A nanobody against ribosome-recycling factor

The starting design, a 126-residue nanobody, lay against a helical face of an actinomycete ribosome-recycling factor, holding it through CDR2 and CDR3.

Target sequence: MGVNPTNDGTLIRVAVPQLTEERRRELVKQARHKGEEARVSVRNIRRKAMEELHRIRKEGEAGEDEVGRAEKDLEKTTHQYVTQIDELVKHKEGELLEV

Starting nanobody: QVQLQESGGGLVQAGGSLRLSCAASGGTVEEYPMAWFRQAPGKAREFAAGISSYDLDIDYEDSVKGRFTISRDNAKNTMYLQMNSLKPEDTAVYYCAAAKRSVFGEWYKLSNYNYWGKGTQVTVSS

Predicted structure:
């Protein structure tokens, strides 16, 4: 008895729209923008941490060698995160532009 | 022991362009804060442009901002200064310098730098 007529107006079908080329390009722009925001954020964190290391050195709260090692670690770590952000954006651009 | 050698100086007319190079040996240029300083006749050696380890921060003296661009080519272990729209007041001996540690935003401080080149003359004629 459960026949589902094709003309029944209560049947709702959800179609998943295909991404257009225009929509893919918009998503690429969003990915690039988010990547830039992330790079700026990481650089701002670096700047604040460098200011704190400078204060610690000036106030004698740690030795010159300790501050030097911390500075080098901060620079290298910041570089690694910026590189990872660049790689993630590039990978996402490739995925979005693939048909 | 890092050693630095400038090149690319010379005579150029006002409005012209020149690119200076600072070749490094005995160290990896990317790992050092580096800067260009210049000394005009009868004046103190003054900061022009600086670049942090891994190019994470770049700063310029106000009088060159927008005209000079500092950069690095890690494959050649070389730092550059691209100088555009040159003016007679840009005439100076240009020195490259490198620091063992962060300069903590105090790019102007000569004592922050551990390694210096011999300098290259830039002369801008009117």

Numbering runs sequentially along each chain, without an antibody scheme. In CDR2, S53 rested on the target's E75, Y54 on E75 and H79, and L56 on R46, E75 and T78. In CDR3, S102 met the target's M50 and E71, while F104 lay against L53, H54 and R57. All structures and outcomes here were computed, and none was measured. Each candidate carried mutations in the nanobody and was compared with the incumbent, the best design up to that point.

The S52D variant was set against the starting design, and its predicted binding was far inferior. S52, in CDR2, had only grazed the target's R46 and E75, and with aspartate no reliable complex emerged. A carboxylate beside E75 could have been repelled, or simply too large.

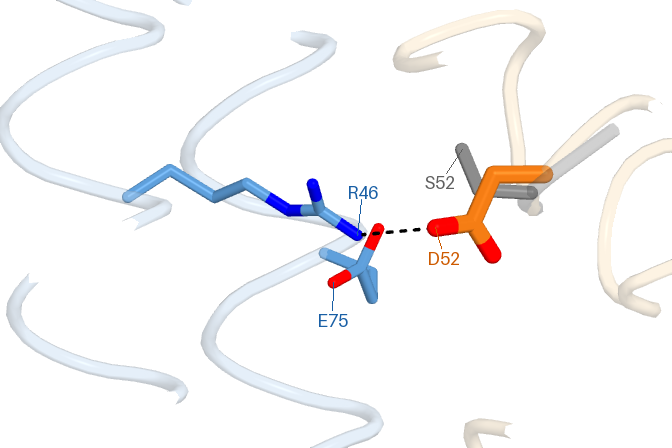
S52D beside the target's R46 and E75, with the old side chain gray, the new one orange and target residues blue. Here and below, any dashes link polar atoms that lie close in one sampled model; some don't hold up in repeat predictions, and the text doesn't count them.

Grafting Y32L, R101F, F104N and S111E onto the incumbent improved its predicted grip. R101 had skimmed the target's E64, V67, G68 and E71, whereas F101 settled against R57, E64, G68 and E71, plausibly because a flat ring can lie close over a helix glycine. N104 kept the target's H54, giving up L53 and R57 for E51. Positions 32 and 111 made no lasting contact before or after. No mutation could be credited alone, and all four were carried forward.

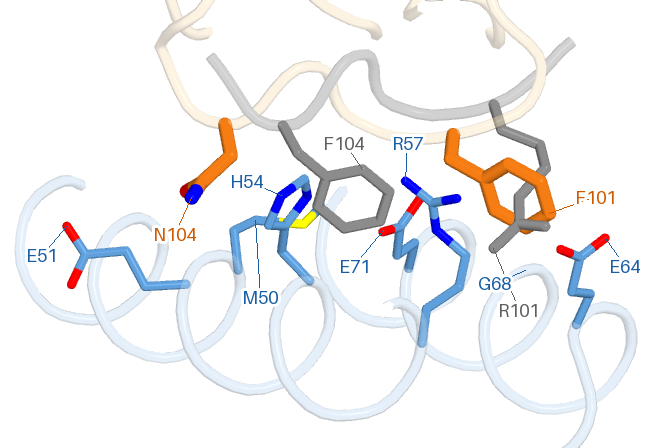
F104N and R101F with the target's M50, E51, H54, R57, E64, G68 and E71.

With F101Y, S102P, N104D and E106M, the binder was predicted to underperform the incumbent badly. Y101 left the target's R57, E64 and E71 to lie on G68 and K72. Proline, lacking an amide hydrogen, lost the backbone hydrogen bond from S102 to the target's E71, and M106 lost a faint contact with H54. D104 gained a salt bridge to the target's R46 and a backbone hydrogen bond to H54, which evidently did not compensate.

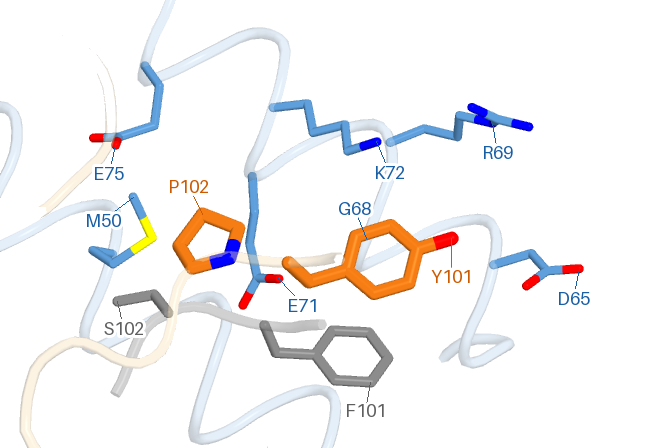
F101Y and S102P with the target's M50, G68, E71, K72 and E75.

Adding S52E and S53Y left the incumbent the better binder by a wide computed margin. No trustworthy pose was found. Both serines had sat by the target's E75, so the longer acid and the ring may have crowded that spot.

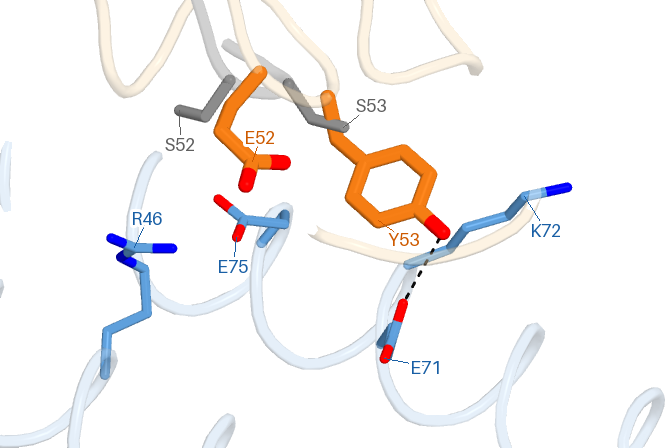
S53Y and S52E near the target's R46, E71, K72 and E75.

The K100S and N104R variant was a much weaker predicted binder, with no dependable placement. K100 had made no stable contact, while N104 had rested on the target's E51 and H54. Arginine might have been repelled by the target's nearby R46 and R47, though its effect was not isolated.

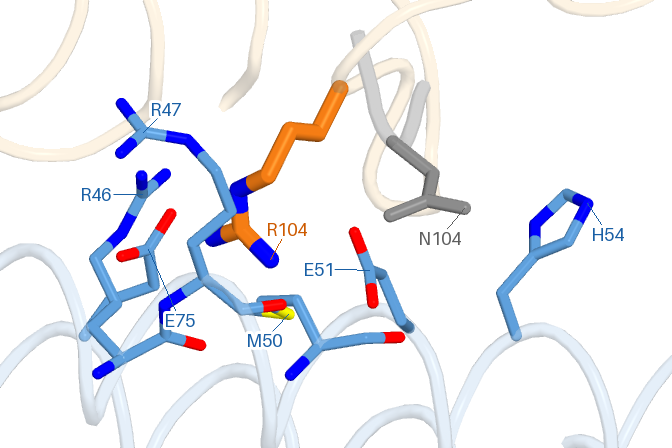
N104R laid onto the earlier design's pose, near the target's R46, R47, E51 and H54.

F101Y alone was set against the incumbent, and its modelled binding was inferior. The ring again abandoned the target's R57, E64 and E71 for G68 and K72, although the binder's S102 gained packing on E71. Tyrosine adds only a hydroxyl, which apparently did not fit where phenylalanine had lain.

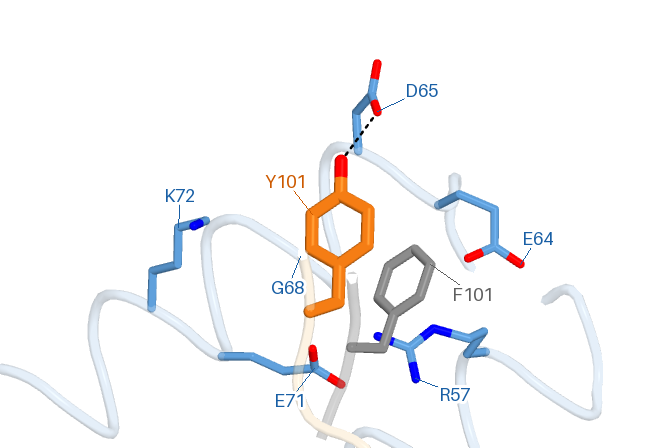
F101Y with the target's R57, E64, G68, E71 and K72.

Introducing S53H greatly loosened the predicted grip. Histidine lay on the target's E75 just as serine had. Elsewhere, the binder's D57 gained a salt bridge to R46 and its N104 lost E51. These contacts hardly explained so large a drop, but changes in both loops suggested that the ring had shifted the whole binder.

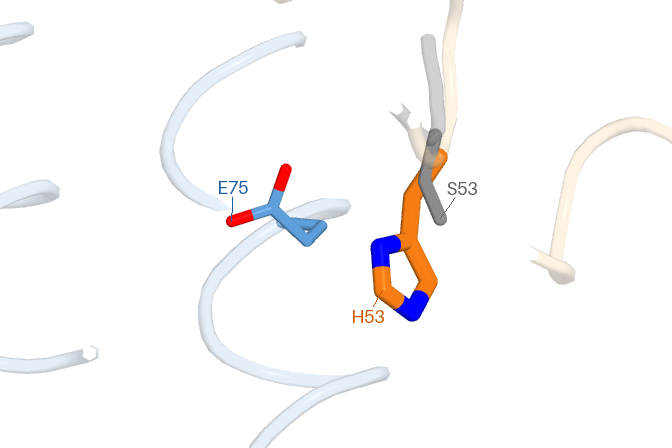
S53H beside the target's E75.

A candidate with S52E, S53A, Y54R and S102G fell far short of the incumbent in predicted binding. It had no credible pose. The mutations removed the ring that had covered the target's E75, K76 and H79, took the serine side chain off M50 and again put an acid near E75. Any of these could have contributed.

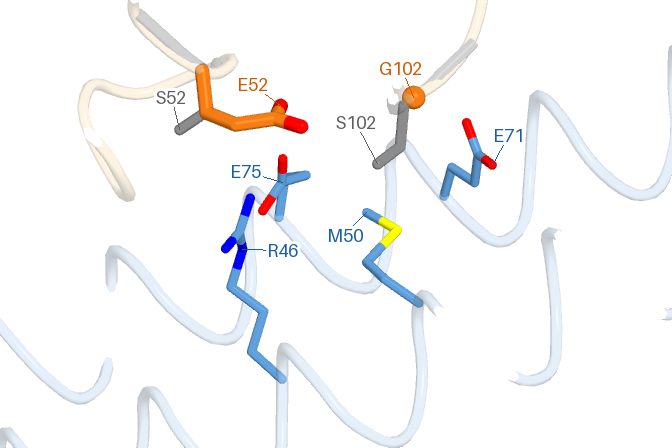
S102G and S52E laid onto the earlier design's pose, with the target's R46, M50, E71 and E75.

Against N104K, the incumbent remained much the better predicted binder. Asparagine had sat against the target's E51 and H54, while lysine only brushed H54 and did not pair with E51. The binder's D57 again gained a salt bridge to R46, to no net benefit. Together with the arginine candidate, this suggested that a long, positive side chain suited position 104 poorly.

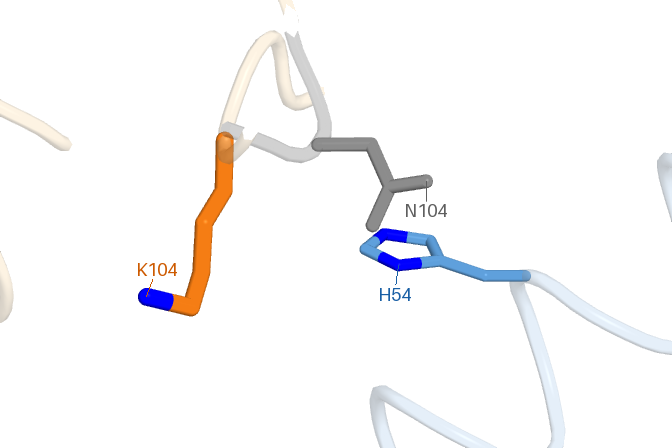
N104K beside the target's H54, with the old binder laid onto the new pose.

The S102G variant was a weaker binder than the incumbent in the prediction. Glycine kept the backbone hydrogen bond to the target's E71 but lost the packing on M50. Even a small side chain therefore seemed useful here, either for covering the methionine or for restraining the loop.

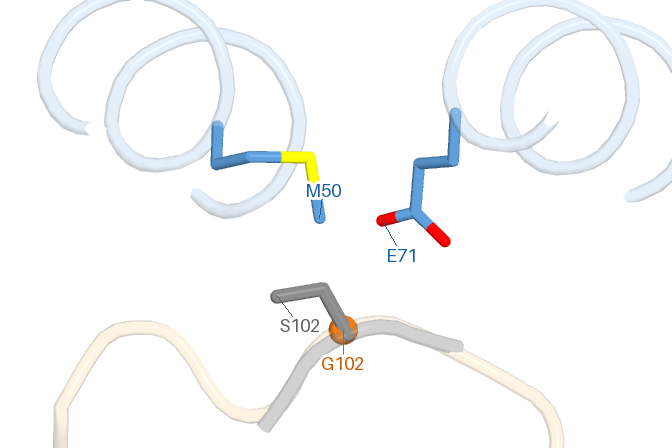
S102G with the target's M50 and E71.

S52N was compared with the incumbent, and its computed binding was far inferior. As with aspartate, the light touch of S52 on the target's R46 and E75 gave way to no convincing complex. Since asparagine is neutral, size or a local structural role for serine became a likelier explanation than charge alone.

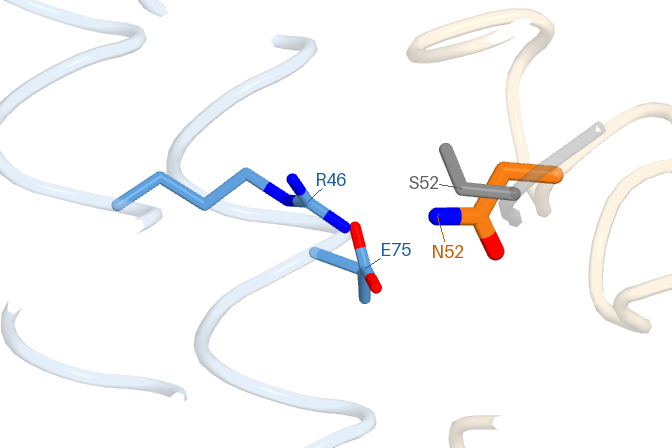
S52N near the target's R46 and E75.

Grafting on S53G and S102D tightened the predicted grip. D102 kept the packing on the target's M50 and the backbone hydrogen bond to E71, and added a salt bridge to R46, despite lying near the like-charged E75. G53 touched E75 more lightly than serine had, and the binder's N104 lost E51. The salt bridge was a plausible source of the gain, but glycine may also have eased crowding. Both mutations joined the incumbent.

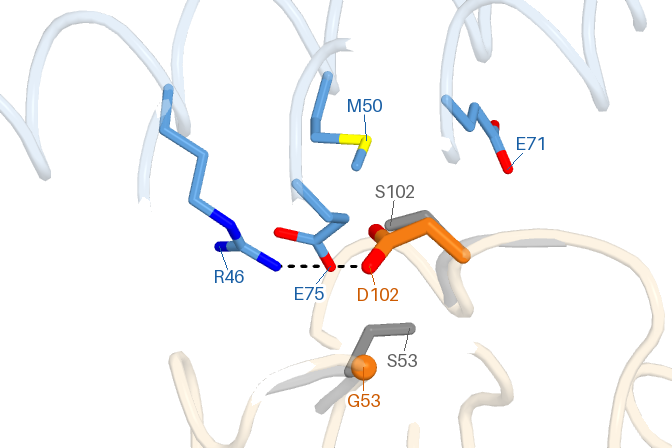
S102D and S53G with the target's R46, M50, E71 and E75.

With G53Y, L56V, F101W and D102S, the binder was expected to underperform severely. No secure pose was obtained. The set restored bulk beside the target's E75, enlarged the ring over G68 and removed the acid paired with R46. It also shortened L56, which had lain on the target's R46, E75 and T78 with a backbone hydrogen bond to R43. The effects could not be separated.

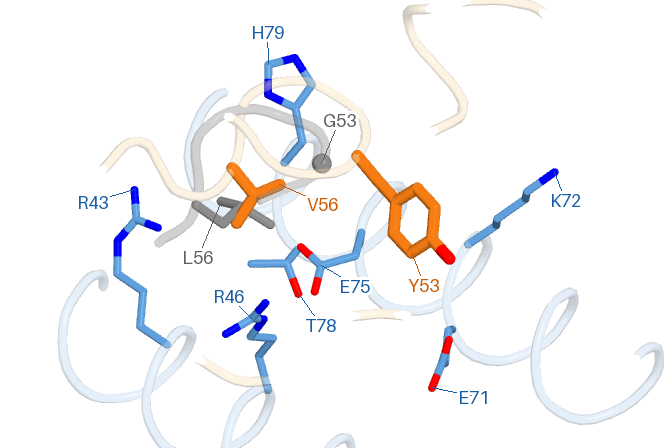
L56V and G53Y with the target's R43, R46, E75, T78 and H79.

Combining S52L, Y54F, L56P and F101M left the incumbent far ahead in modelled binding. The complex could not be placed reliably. Leucine enlarged position 52, proline may have distorted the backbone that bonded to the target's R43, and methionine replaced the ring over G68. Whether Y54 needed its hydroxyl remained unknown.

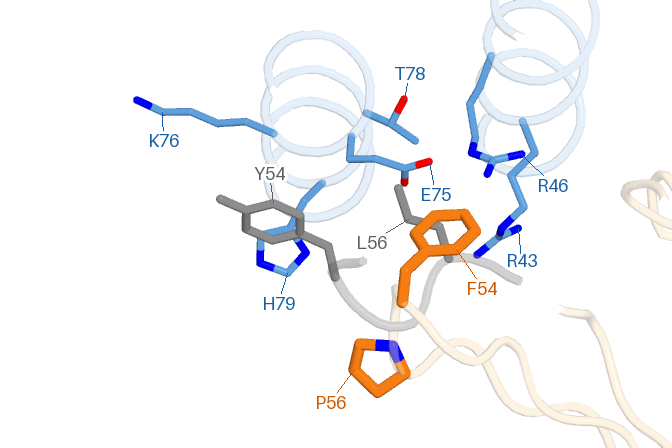
Y54F and L56P with the target's R43, R46, E75, K76, T78 and H79.

The D55E variant was a stronger predicted binder than the incumbent, and was carried forward. D55 in CDR2 had made no persistent contact, and the longer glutamate only just reached the target's R43. Elsewhere, the binder's E31 came to rest on K72, G53 gained a backbone hydrogen bond to E75, and D102 was no longer close to that acid. The benefit thus seemed mostly indirect, perhaps a small reseating of the loops.

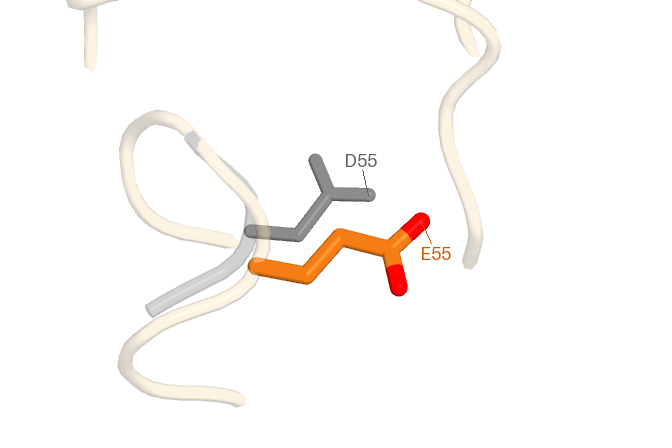
D55E, with no target residue close enough to be drawn.

The E30R, F101Y, D102S and V103P variant was predicted to bind far less well than the incumbent. S102 kept its backbone hydrogen bond to the target's E71 but lost R46 and M50. Y101 held the target's R57 and hydrogen-bonded to E64, yet left G68 and E71. Positions 30 and 103 stayed out of regular contact, and the binder's E31 lost K72. New hydrogen bonds from S52 and the Y54 backbone to the target's E75 apparently could not offset these losses.

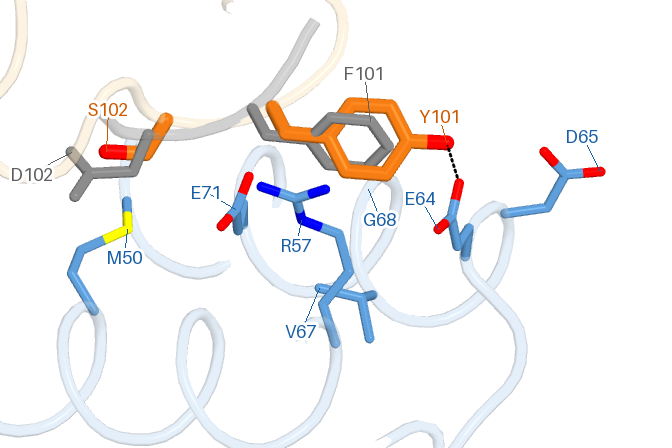
F101Y and D102S with the target's M50, R57, E64, G68 and E71.

Introducing S52L, Y54K, L56R and F101L sharply loosened the expected grip, leaving no reliable pose. Besides enlarging position 52 and removing both aromatic rings, the set put positive charges where Y54 and L56 had lain against the target's K76, R43 and R46. Repulsion was one possible cause among several.

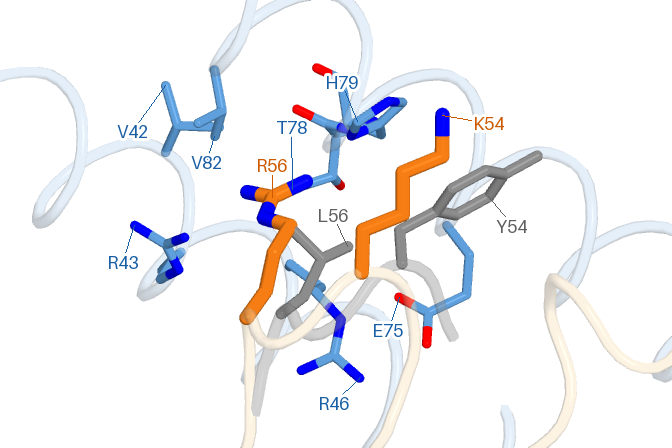
L56R and Y54K laid onto the earlier design's pose, with the target's R43, R46, E75, T78 and H79.

With L32Y, Y54K, K100I and F101L, the binder was predicted to fall well below the incumbent, again without a credible complex. L32 and K100 had only brushed the target's K72 and E71, respectively. Losing the broader contacts of Y54 and F101 seemed the likelier cause, though this was not tested separately.

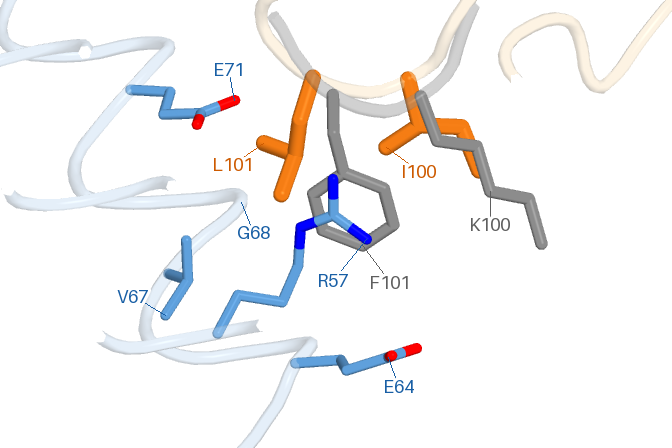
F101L and K100I laid onto the earlier design's pose, with the target's R57, E64, V67, G68 and E71.

The best design overall was the D55E candidate, which carried Y32L, S53G, D55E, R101F, S102D, F104N and S111E. Its predicted binding was far better than that of the start, and its interface was modelled with confidence.

Final nanobody: QVQLQESGGGLVQAGGSLRLSCAASGGTVEELPMAWFRQAPGKAREFAAGISGYELDIDYEDSVKGRFTISRDNAKNTMYLQMNSLKPEDTAVYYCAAAKFDVNGEWYKLENYNYWGKGTQVTVSS

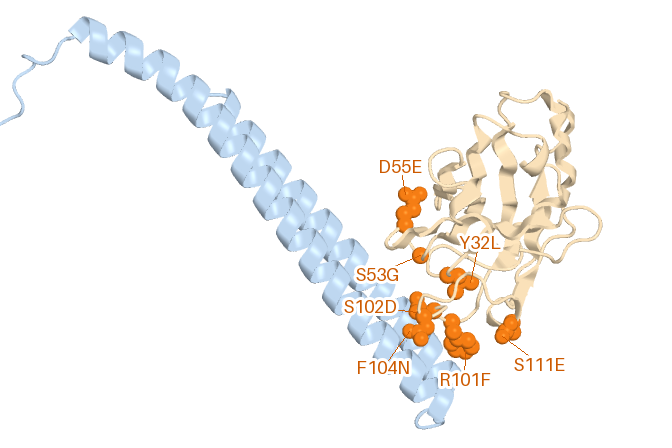
The final complex, with the target pale blue, the binder pale orange and side chains that differ from the start as orange spheres.

In CDR3, the predictions favored phenylalanine at 101, lying across the target's R57, E64, G68 and E71, and aspartate at 102, pairing with R46, covering M50 and bonding through its backbone to E71. A compact asparagine at 104 accompanied them on the target's H54. In CDR2, they favored serine at 52, glycine at 53 beside the target's E75, and glutamate at 55. Y54, on the target's E75, K76 and H79, and L56, on R43, R46, E75 and T78, carried much of that loop's contact, though neither was mutated alone. The binder's E31 added a CDR1 contact with K72. The predictions argued against anything larger than serine at 52, rings at 53, tyrosine at 101, glycine at 102 and long, positive side chains at 104.